Scientist: An asparagine stands out at the edge of a valine-rich patch on our target, a minor tail protein. The binder is a nanobody, and both chains are numbered sequentially.

Target: MIPAQLNTLCAAYGNVDGMSLHTTSGTDTSNMLGSKESLVAWSSPANGVMSSTATFDAVSGLVRFVRVWDGTVFVEEFPVNAGAGVEVVAQDVTVAIQHRVTE

Starting nanobody: QVQLVETGGGLVQPGGSLRLSCTASGFTSDSYILHWVRQAPGKGLEWLSGILVDADLGFYADSVKGRFTISRDNAKNTLYLQMNSLQPDDTAVYFCAKTSRSLSLDSMDYWGQGTQVTVSS

Co-folded model of the target and the binder:
Amino acid sequence: MIPAQLNTLCAAYGNVDGMSLHTTSGTDTSNMLGSKESLVAWSSPANGVMSSTATFDAVSGLVRFVRVWDGTVFVEEFPVNAGAGVEVVAQDVTVAIQHRVTE
Amino acid sequence: QVQLVETGGGLVQPGGSLRLSCTASGFTSDSYILHWVRQAPGKGLEWLSGILVDADLGFYADSVKGRFTISRDNAKNTLYLQMNSLQPDDTAVYFCAKTSRSLSLDSMDYWGQGTQVTVSS
């Protein structure tokens, strides 16, 4: 696959505009820590990679899963620390995400 | 034996950039978090950023979001901190540290020796 095709496939993910943090695996808004937050505009795809961030205020809890959304539509879930999670105690955090398409 | 070694500190003018490196060795688990933490003169420790070994996710404190980028080269077992738009307030000793599953400073079980970053005109 040539580089331009990788970037075109990567850019198709650009409609993803929200992120949420969760204590359990799933595809909805249950067991969410804090609120669903907006992703900033994705970087331009390069070598099949683009990135974005969302900022969460005063997070407390065990962040085991991160979900991303296109509006209200679930897109993808990422296990955090292989599902064991990361403990956050009353902390403002920015979560960065990369989307990568590979051959 | 677990070892974390930081390099890349130095003197830079306001608005400048530096890239810090941390080489990690001796870890027996594939599931841990590497962090950057700093200590400014006369201040306590400040957590800056963390990255998971096995995910495309990074975590940042509000104070550095948009200016600092954490990254990792798994082939070299090396953690990086790209620091842009540096200001005098960023003057500190920068430490690499490790936890098994927390962003809390109290949970850091291994620390590097630190590298000095000085931002001054």
């Amino acid at each position: 696959m040539i580089p331009a095709q990788l970037n075109t496939l990567c850019a198709a993910y650009g409609n993803v505009d929200g992120m949420s943090l969760h204590t359990t695996s799933g595809t909805d808004t249950s067991n969410m820590l804090g609120s669903k937050e907006s992703l900033v505009a994705w970087s331009s795809p390069a070598n099949g990679v683009m990135s974005s961030t969302a900022t969460f205020d005063a997070v407390s809890g065990l962040v085991r899963f991160v979900r991303v959304w296109d509006g209200t539509v679930f897109v993808e879930e990422f296990p955090v620390n292989a599902g064991a999670g990361v403990e956050v105690v009353a902390q403002d955090v920015t979560v960065a995400i990369q989307h990568r398409v590979t051959e | 034996q677990v070892q974390l070694v930081e390099t890349g500190g130095g003197l830079v003018q306001p608005g400048g950039s530096l890239r810090l490196s941390c080489t990690a060795s001796g870890f027996t688990s594939d599931s841990y978090i590497l962090h950057w933490v700093r200590q400014a003169p006369g201040k306590g420790l400040e957590w800056l950023s963390g990255i998971l070994v096995d995910a495309d996710l990074g975590f940042y404190a509000d104070s550095v979001k948009g200016r600092f980028t954490i990254s990792r080269d798994n082939a070299k077992n090396t953690l990086y901190l790209q620091m842009n738009s540096l200001q005098p307030d960023d003057t500190a000793v920068y430490f690499c540290a490790k936890t098994s599953r927390s962003l809390s400073l109290d949970s850091m079980d291994y620390w590097g020796q630190g590298t000095q970053v000085t931002v001054s005109s």

How do they meet?

Colleague: The structures and outcomes all come from prediction, with no binding measured. That asparagine, target Asn81, touches all three CDRs. CDR2 and the adjoining framework pair backbone to backbone with the target stretch from Thr94 to Gln98, while CDR3 pairs with target Glu87.

Scientist: What do L52Y, L57E and F59W do together in CDR2?

Colleague: Predicted binding is far weaker. Binder Leu52 lay against target Val80 and Asn81, Leu57 against Val66 and Ile97, and Phe59 against Val95. The variant has no reliable pose. Larger rings and a charge may suit this greasy surface poorly, but their effects can't be separated.

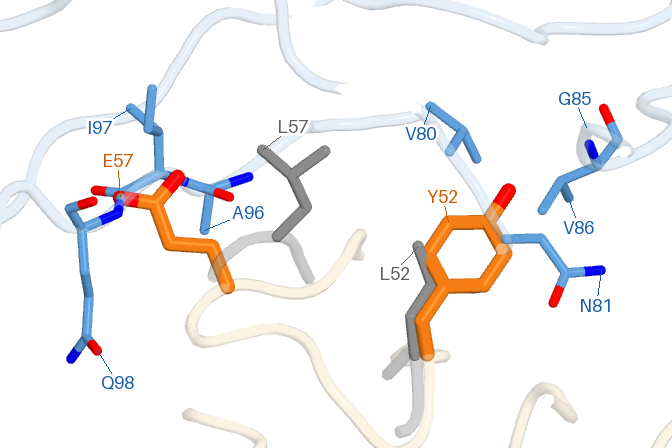
L52Y and L57E overlaid on the earlier pose, with old side chains gray, new ones orange and target residues, including Val80 and Ile97, blue. In every panel, a dashed line is a polar contact in that particular model; some don't hold up in repeat predictions, and the text doesn't count them.

Scientist: And D54Y, also in CDR2?

Colleague: It gives much weaker predicted binding. Binder Asp54 only grazed target Asn81 and Ala82, yet with tyrosine the docking becomes uncertain. Perhaps the ring is too large for that spot.

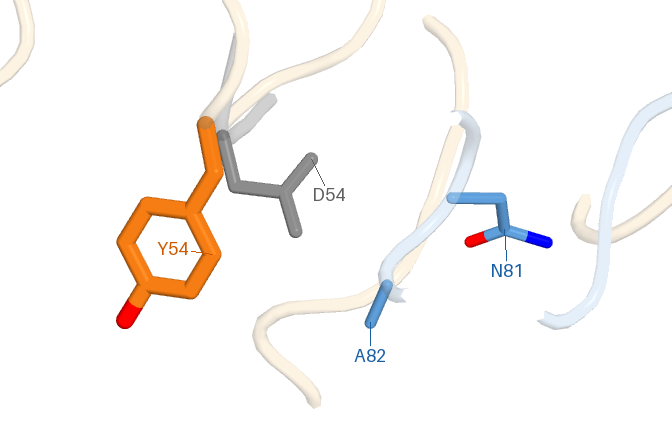
D54Y beside target Asn81 and Ala82.

Scientist: What about A55L next door?

Colleague: Again, predicted binding is far weaker, so the start remains the running best. Binder Ala55 had no lasting contact, and the leucine design can't be placed reliably. The contacts don't explain why.

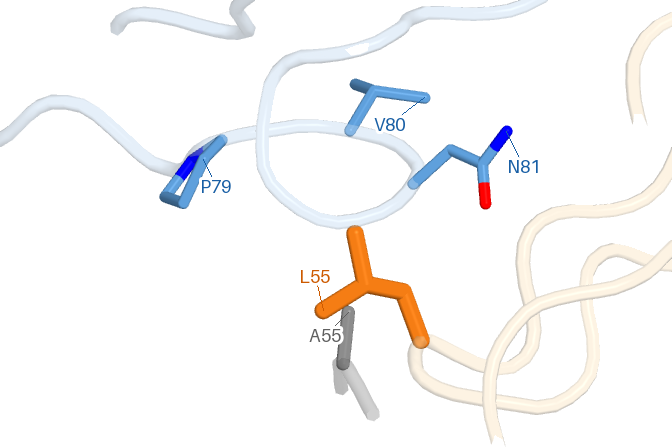
A55L near target Pro79, Val80 and Asn81.

Scientist: Suppose a design takes I33L, G58I and S100Y, one in each CDR?

Colleague: Predicted binding is stronger, making this the running best. Binder Leu33 keeps the contact with target Val86, and Tyr100 the backbone bond to Asn81. The pose shifts: binder position 58 switches backbone partner from target Ala96 to Thr94, against which the isoleucine also rests. Binder Asp56 takes over Ala96 and loses its salt bridge to target Arg100. No single mutation can take the credit.

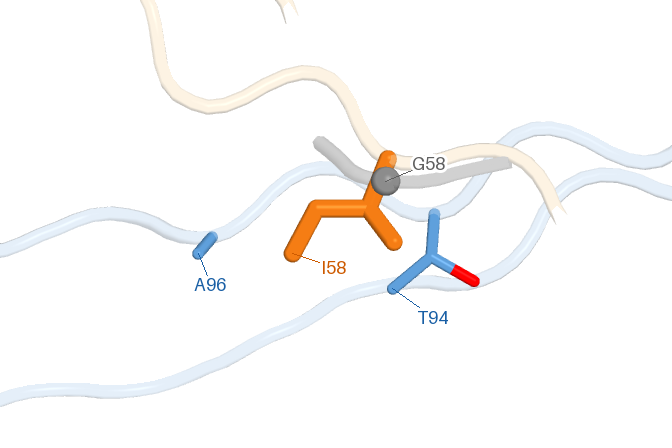
G58I by target Thr94 and Ala96, with the old binder overlaid on the new pose.

Scientist: From there, how does F59Q fare in CDR2?

Colleague: Binding is predicted to be much weaker. In the shifted pose, binder Phe59 covers target Val86, Val88, Gln91 and Val93. Glutamine yields no dependable pose, probably because a polar amide can't replace a ring among valines.

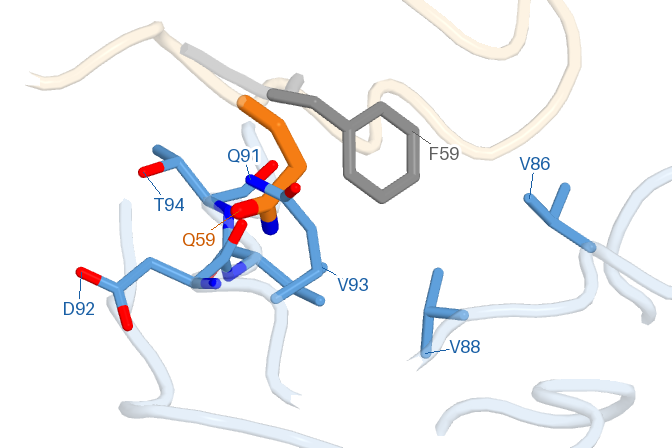
F59Q overlaid on the earlier pose, near target Val86, Val88 and Val93.

Scientist: What does R101K do in CDR3?

Colleague: It makes predicted binding stronger and is carried forward. Lysine keeps the backbone pairing with target Glu87 but drops arginine's hydrogen bond to the Ala84 backbone. Binder Tyr100 now leans on Ala84, while Leu52 leaves target Val80. The smaller charged group may give the tyrosine room.

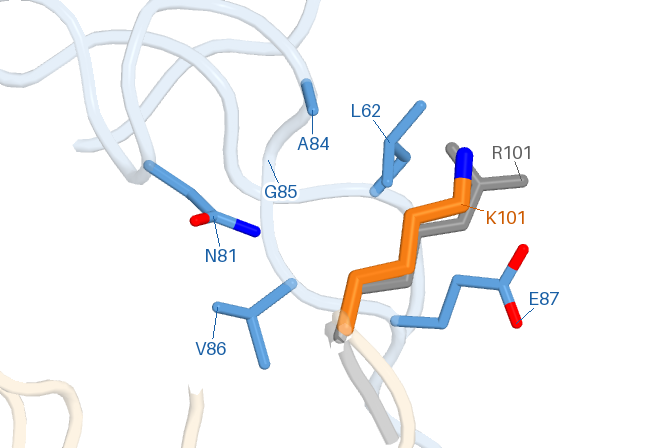
R101K with target Ala84, Val86 and Glu87.

Scientist: And S31N in CDR1?

Colleague: Far weaker binding is predicted. Binder Ser31 sat against target Asn81, whereas asparagine only brushes it and Ala82. The pose slips toward its original pairing, and binder Leu57 loses target Val93 and Val95, which may account for the drop.

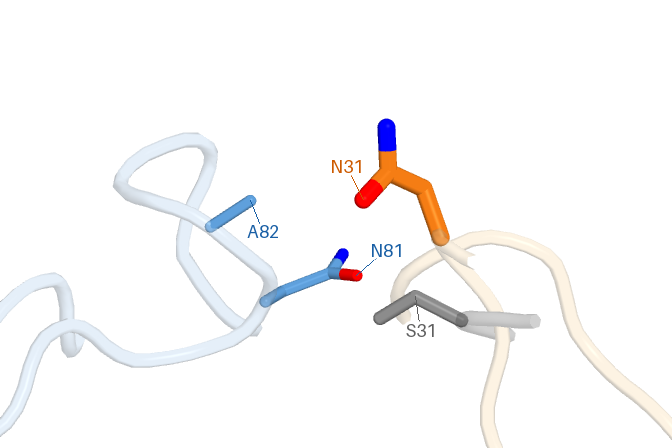
S31N beside target Asn81 and Ala82.

Scientist: Does D56V in CDR2 matter?

Colleague: Predicted binding is about the same, so Asp56 stays. Valine keeps the backbone bond with target Ala96 but not the packing, and binder Tyr32 gains a backbone bond to target Asn81. The main chain seems to matter more here than the charge.

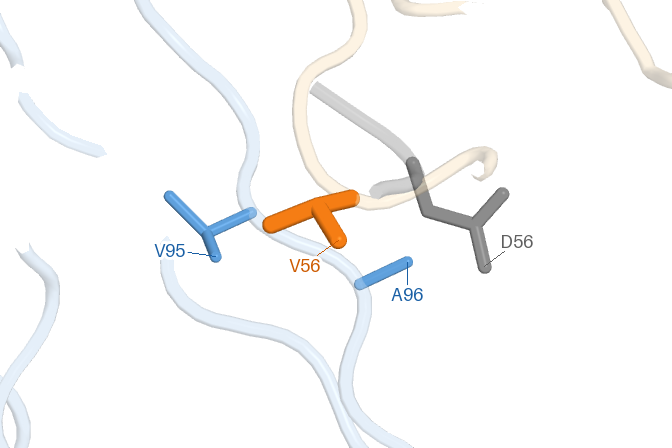
D56V alongside target Val95 and Ala96.

Scientist: What happens with A55L on this running best?

Colleague: This time predicted binding is stronger, and the mutation is kept. Alanine hardly reached target Ala96, but leucine settles against target Val66 and Val95, extending the hydrophobic contact. The same mutation hurt the starting design, so the shift of CDR2 has probably brought those valines within reach.

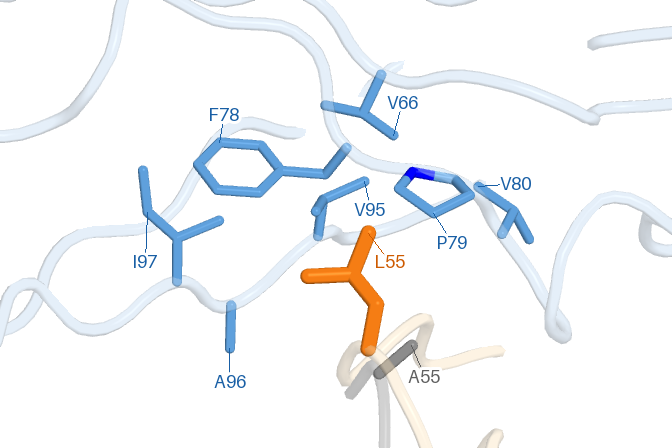
A55L among target Val66, Phe78 and Val95.

Scientist: How about Y100F in CDR3?

Colleague: It leaves predicted binding essentially unchanged, and Tyr100 stays. Both residues make the backbone bond to target Asn81 and rest on Ala84, suggesting the hydroxyl adds little.

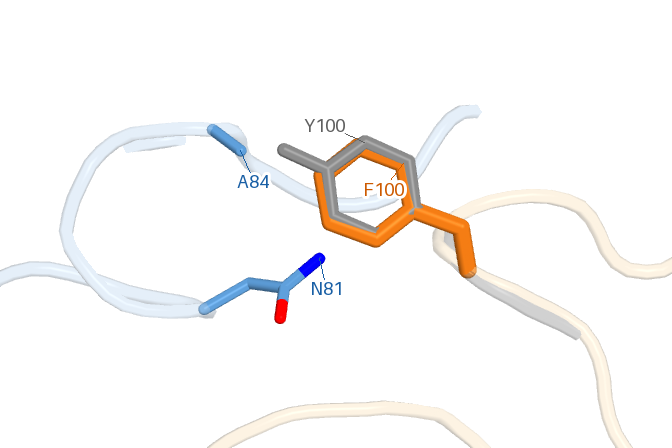
Y100F next to target Asn81 and Ala84.

Scientist: What of S31N, D54S and L105I, across the three CDRs?

Colleague: Together they give much weaker predicted binding. Binder Asn31 touches target Asn81 without serine's hydrogen bond. Binder Asp54 was by now bonding to the backbone of target Asn81 and Ala82, while Ser54 merely skims Asn81. Position 105 has no steady contact either way. The lost hydrogen bonds are a plausible cause, though no mutation is isolated here.

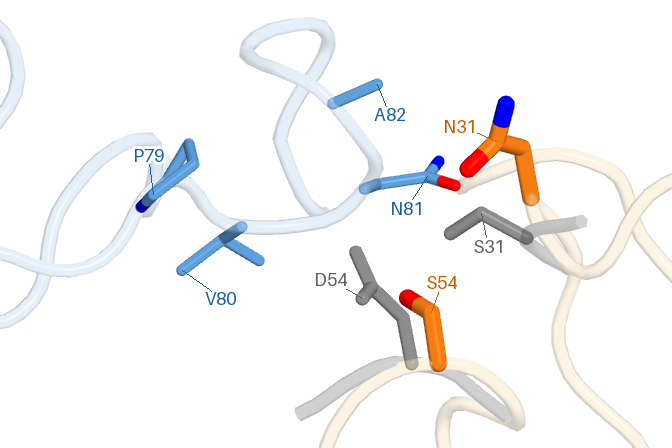
S31N and D54S around target Asn81 and Ala82.

Scientist: And L52H and F59T in CDR2, with L103N in CDR3?

Colleague: Predicted binding is far weaker, and no trustworthy pose emerges. Binder Leu52 and Phe59 covered the target's valine patch, including Val86, and Leu103 lay against target Gln91. Making them all more polar probably strips that hydrophobic cover.

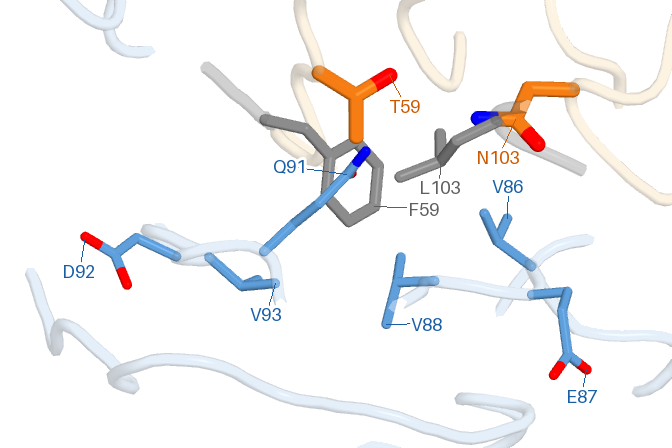
F59T and L103N near target Val86, Val88 and Gln91.

Scientist: How does Y32M in CDR1 do with D54N and L55V?

Colleague: That design is predicted to bind much more weakly. Binder Tyr32 only grazed target Asn81, but Asp54 bonded to that loop and Leu55 reached target Val66 and Val95. The new pose is uncertain. Losing aspartate's charge or leucine's reach could each contribute.

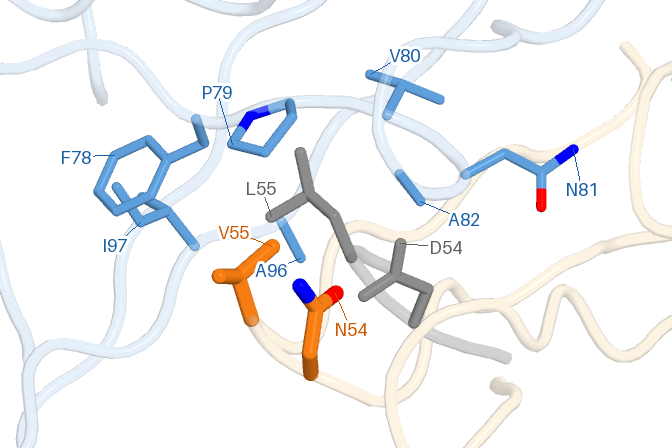
L55V and D54N by target Val80, Asn81 and Ala82.

Scientist: What if the mutations are S31T, Y32I and D54I?

Colleague: Expected binding is far weaker, with no settled pose. All three binder positions bordered target Asn81, with Ser31 and Asp54 supplying hydrogen bonds. Isoleucine's side chain can't accept a bond from a backbone NH as aspartate's can, which may be part of the cost.

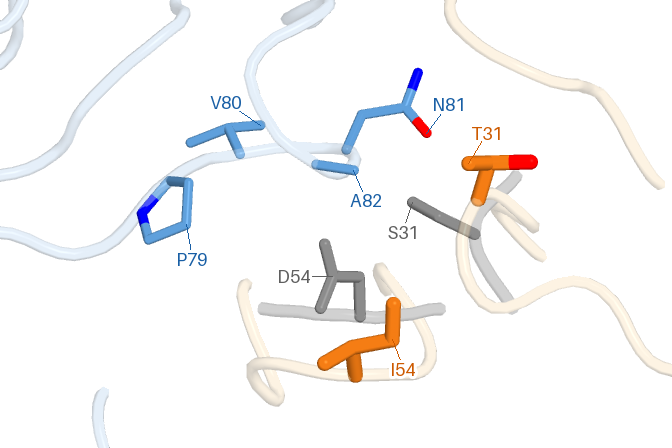
S31T and D54I near target Asn81 and Ala82.

Scientist: And L52I alone?

Colleague: Predicted binding becomes much weaker. Isoleucine still meets target Asn81 and Val86 but misses Val80. Binder Ser31 also loses its hydrogen bond to Asn81, although binder Tyr32 and Asp54 gain contacts there. Since the two side chains are isomers, shape is the likely issue.

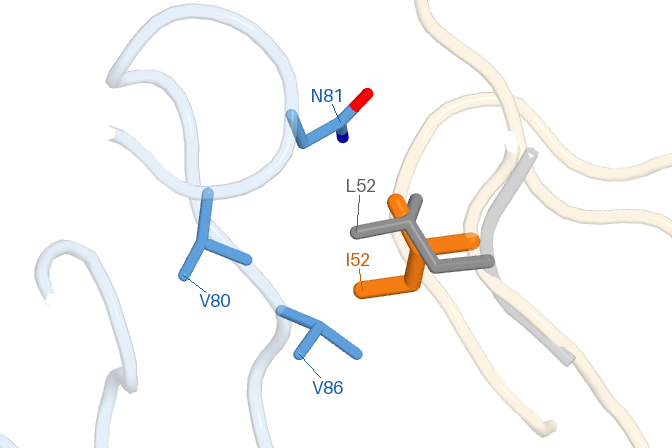
L52I with target Val80, Asn81 and Val86.

Scientist: Back in CDR3, what does K101Y do?

Colleague: It makes predicted binding weaker. The backbone pairing with target Glu87 survives, but lysine's packing against that residue goes. A flexible, positive side chain may suit the glutamate better than a ring.

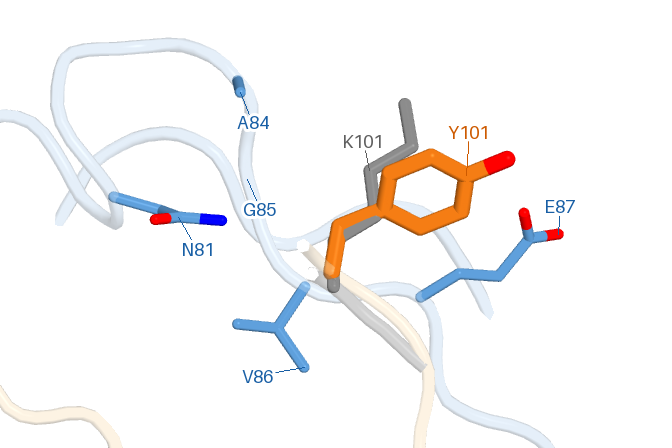
K101Y beside target Val86 and Glu87.

Scientist: What about I58F in CDR2?

Colleague: The prediction is far weaker binding. Phenylalanine keeps the backbone bond to target Thr94 and adds packing on Thr94 and Ala96, but binder Leu52 loses target Val86. The ring may gain its contacts at the expense of the central patch.

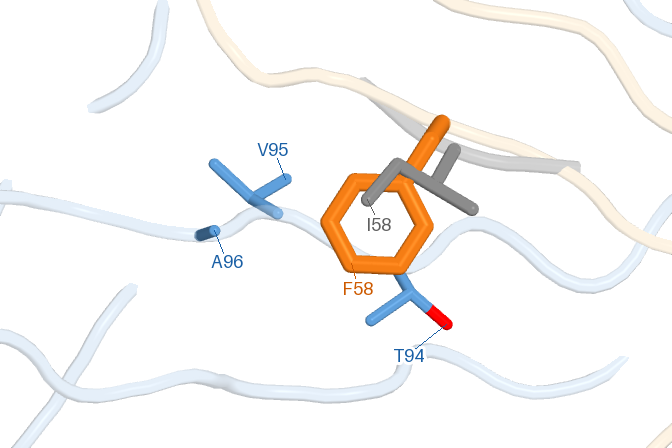
I58F along target Thr94, Val95 and Ala96.

Scientist: And F59Q, now that Leu55 is present?

Colleague: As before, predicted binding is much weaker. The ring's contacts with target Val86, Val88, Gln91 and Val93 give way to an unreliable pose. Binder Leu55 apparently can't compensate.

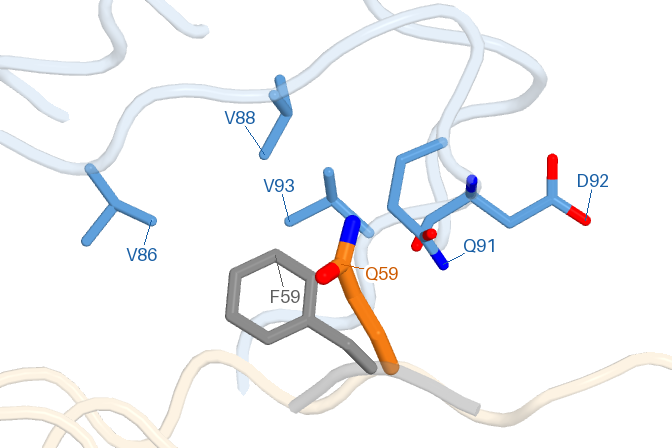
F59Q overlaid on the earlier pose, by target Val88, Gln91 and Val93.

Scientist: How do S31L, I58S and K101S fare together?

Colleague: Predicted binding is about level, so the running best stands. Binder Leu31 only brushes target Asn81 and Ala82, and Ser101 keeps just the backbone pairing with Glu87. The pose shifts, returning binder positions 58 and 56 to target Ala96 and Gln98. Binder Leu57 trades target Val93 for Ile97, Phe59 gains Val95, and Leu52 loses Val86. The gains may offset the losses.

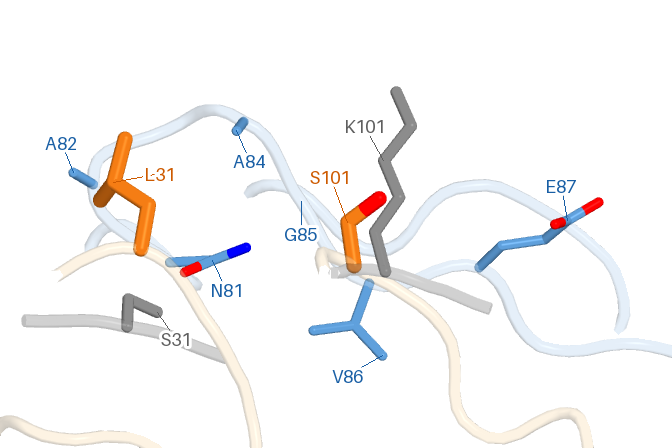
K101S and S31L with target Asn81, Ala82 and Glu87.

Scientist: Which design is best overall?

Colleague: The one carrying I33L, A55L, G58I, S100Y and R101K. Its predicted binding is far stronger than the start's, and its interface is modelled with confidence.

Final nanobody: QVQLVETGGGLVQPGGSLRLSCTASGFTSDSYLLHWVRQAPGKGLEWLSGILVDLDLIFYADSVKGRFTISRDNAKNTLYLQMNSLQPDDTAVYFCAKTYKSLSLDSMDYWGQGTQVTVSS

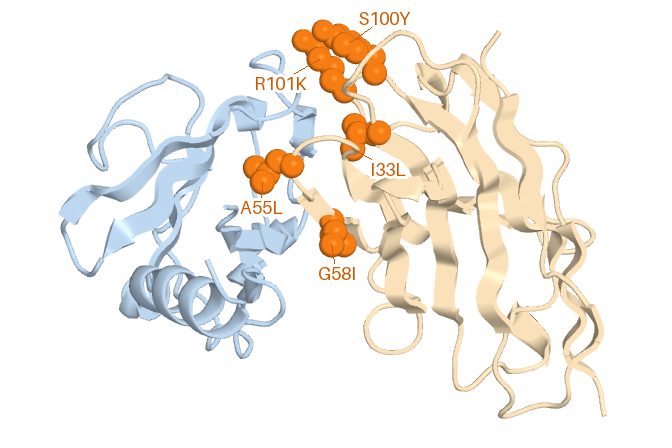
The final complex, with the target pale blue, the binder pale orange and the mutated side chains as orange spheres.

Scientist: So what does this target want from a binder?

Colleague: The predictions favor a CDR2 whose backbone at positions 56 and 58 pairs with target Ala96 and Thr94, while hydrophobic side chains cover the valines. That means leucines at binder positions 52, 55 and 57 and phenylalanine at 59, though Leu55 helps only after the earlier mutations. Around target Asn81, they favor small hydrogen-bonding partners, binder Ser31 and Asp54. In CDR3, tyrosine or phenylalanine serves at 100, and lysine does best at 101, beside target Glu87.

They disfavor polar replacements for binder Phe59, isoleucine at 52, asparagine at 31, and the rings tried at 54, 58 and 101. Because CDR2 can slide along the target strand, each side chain has to be judged in the pose it will occupy.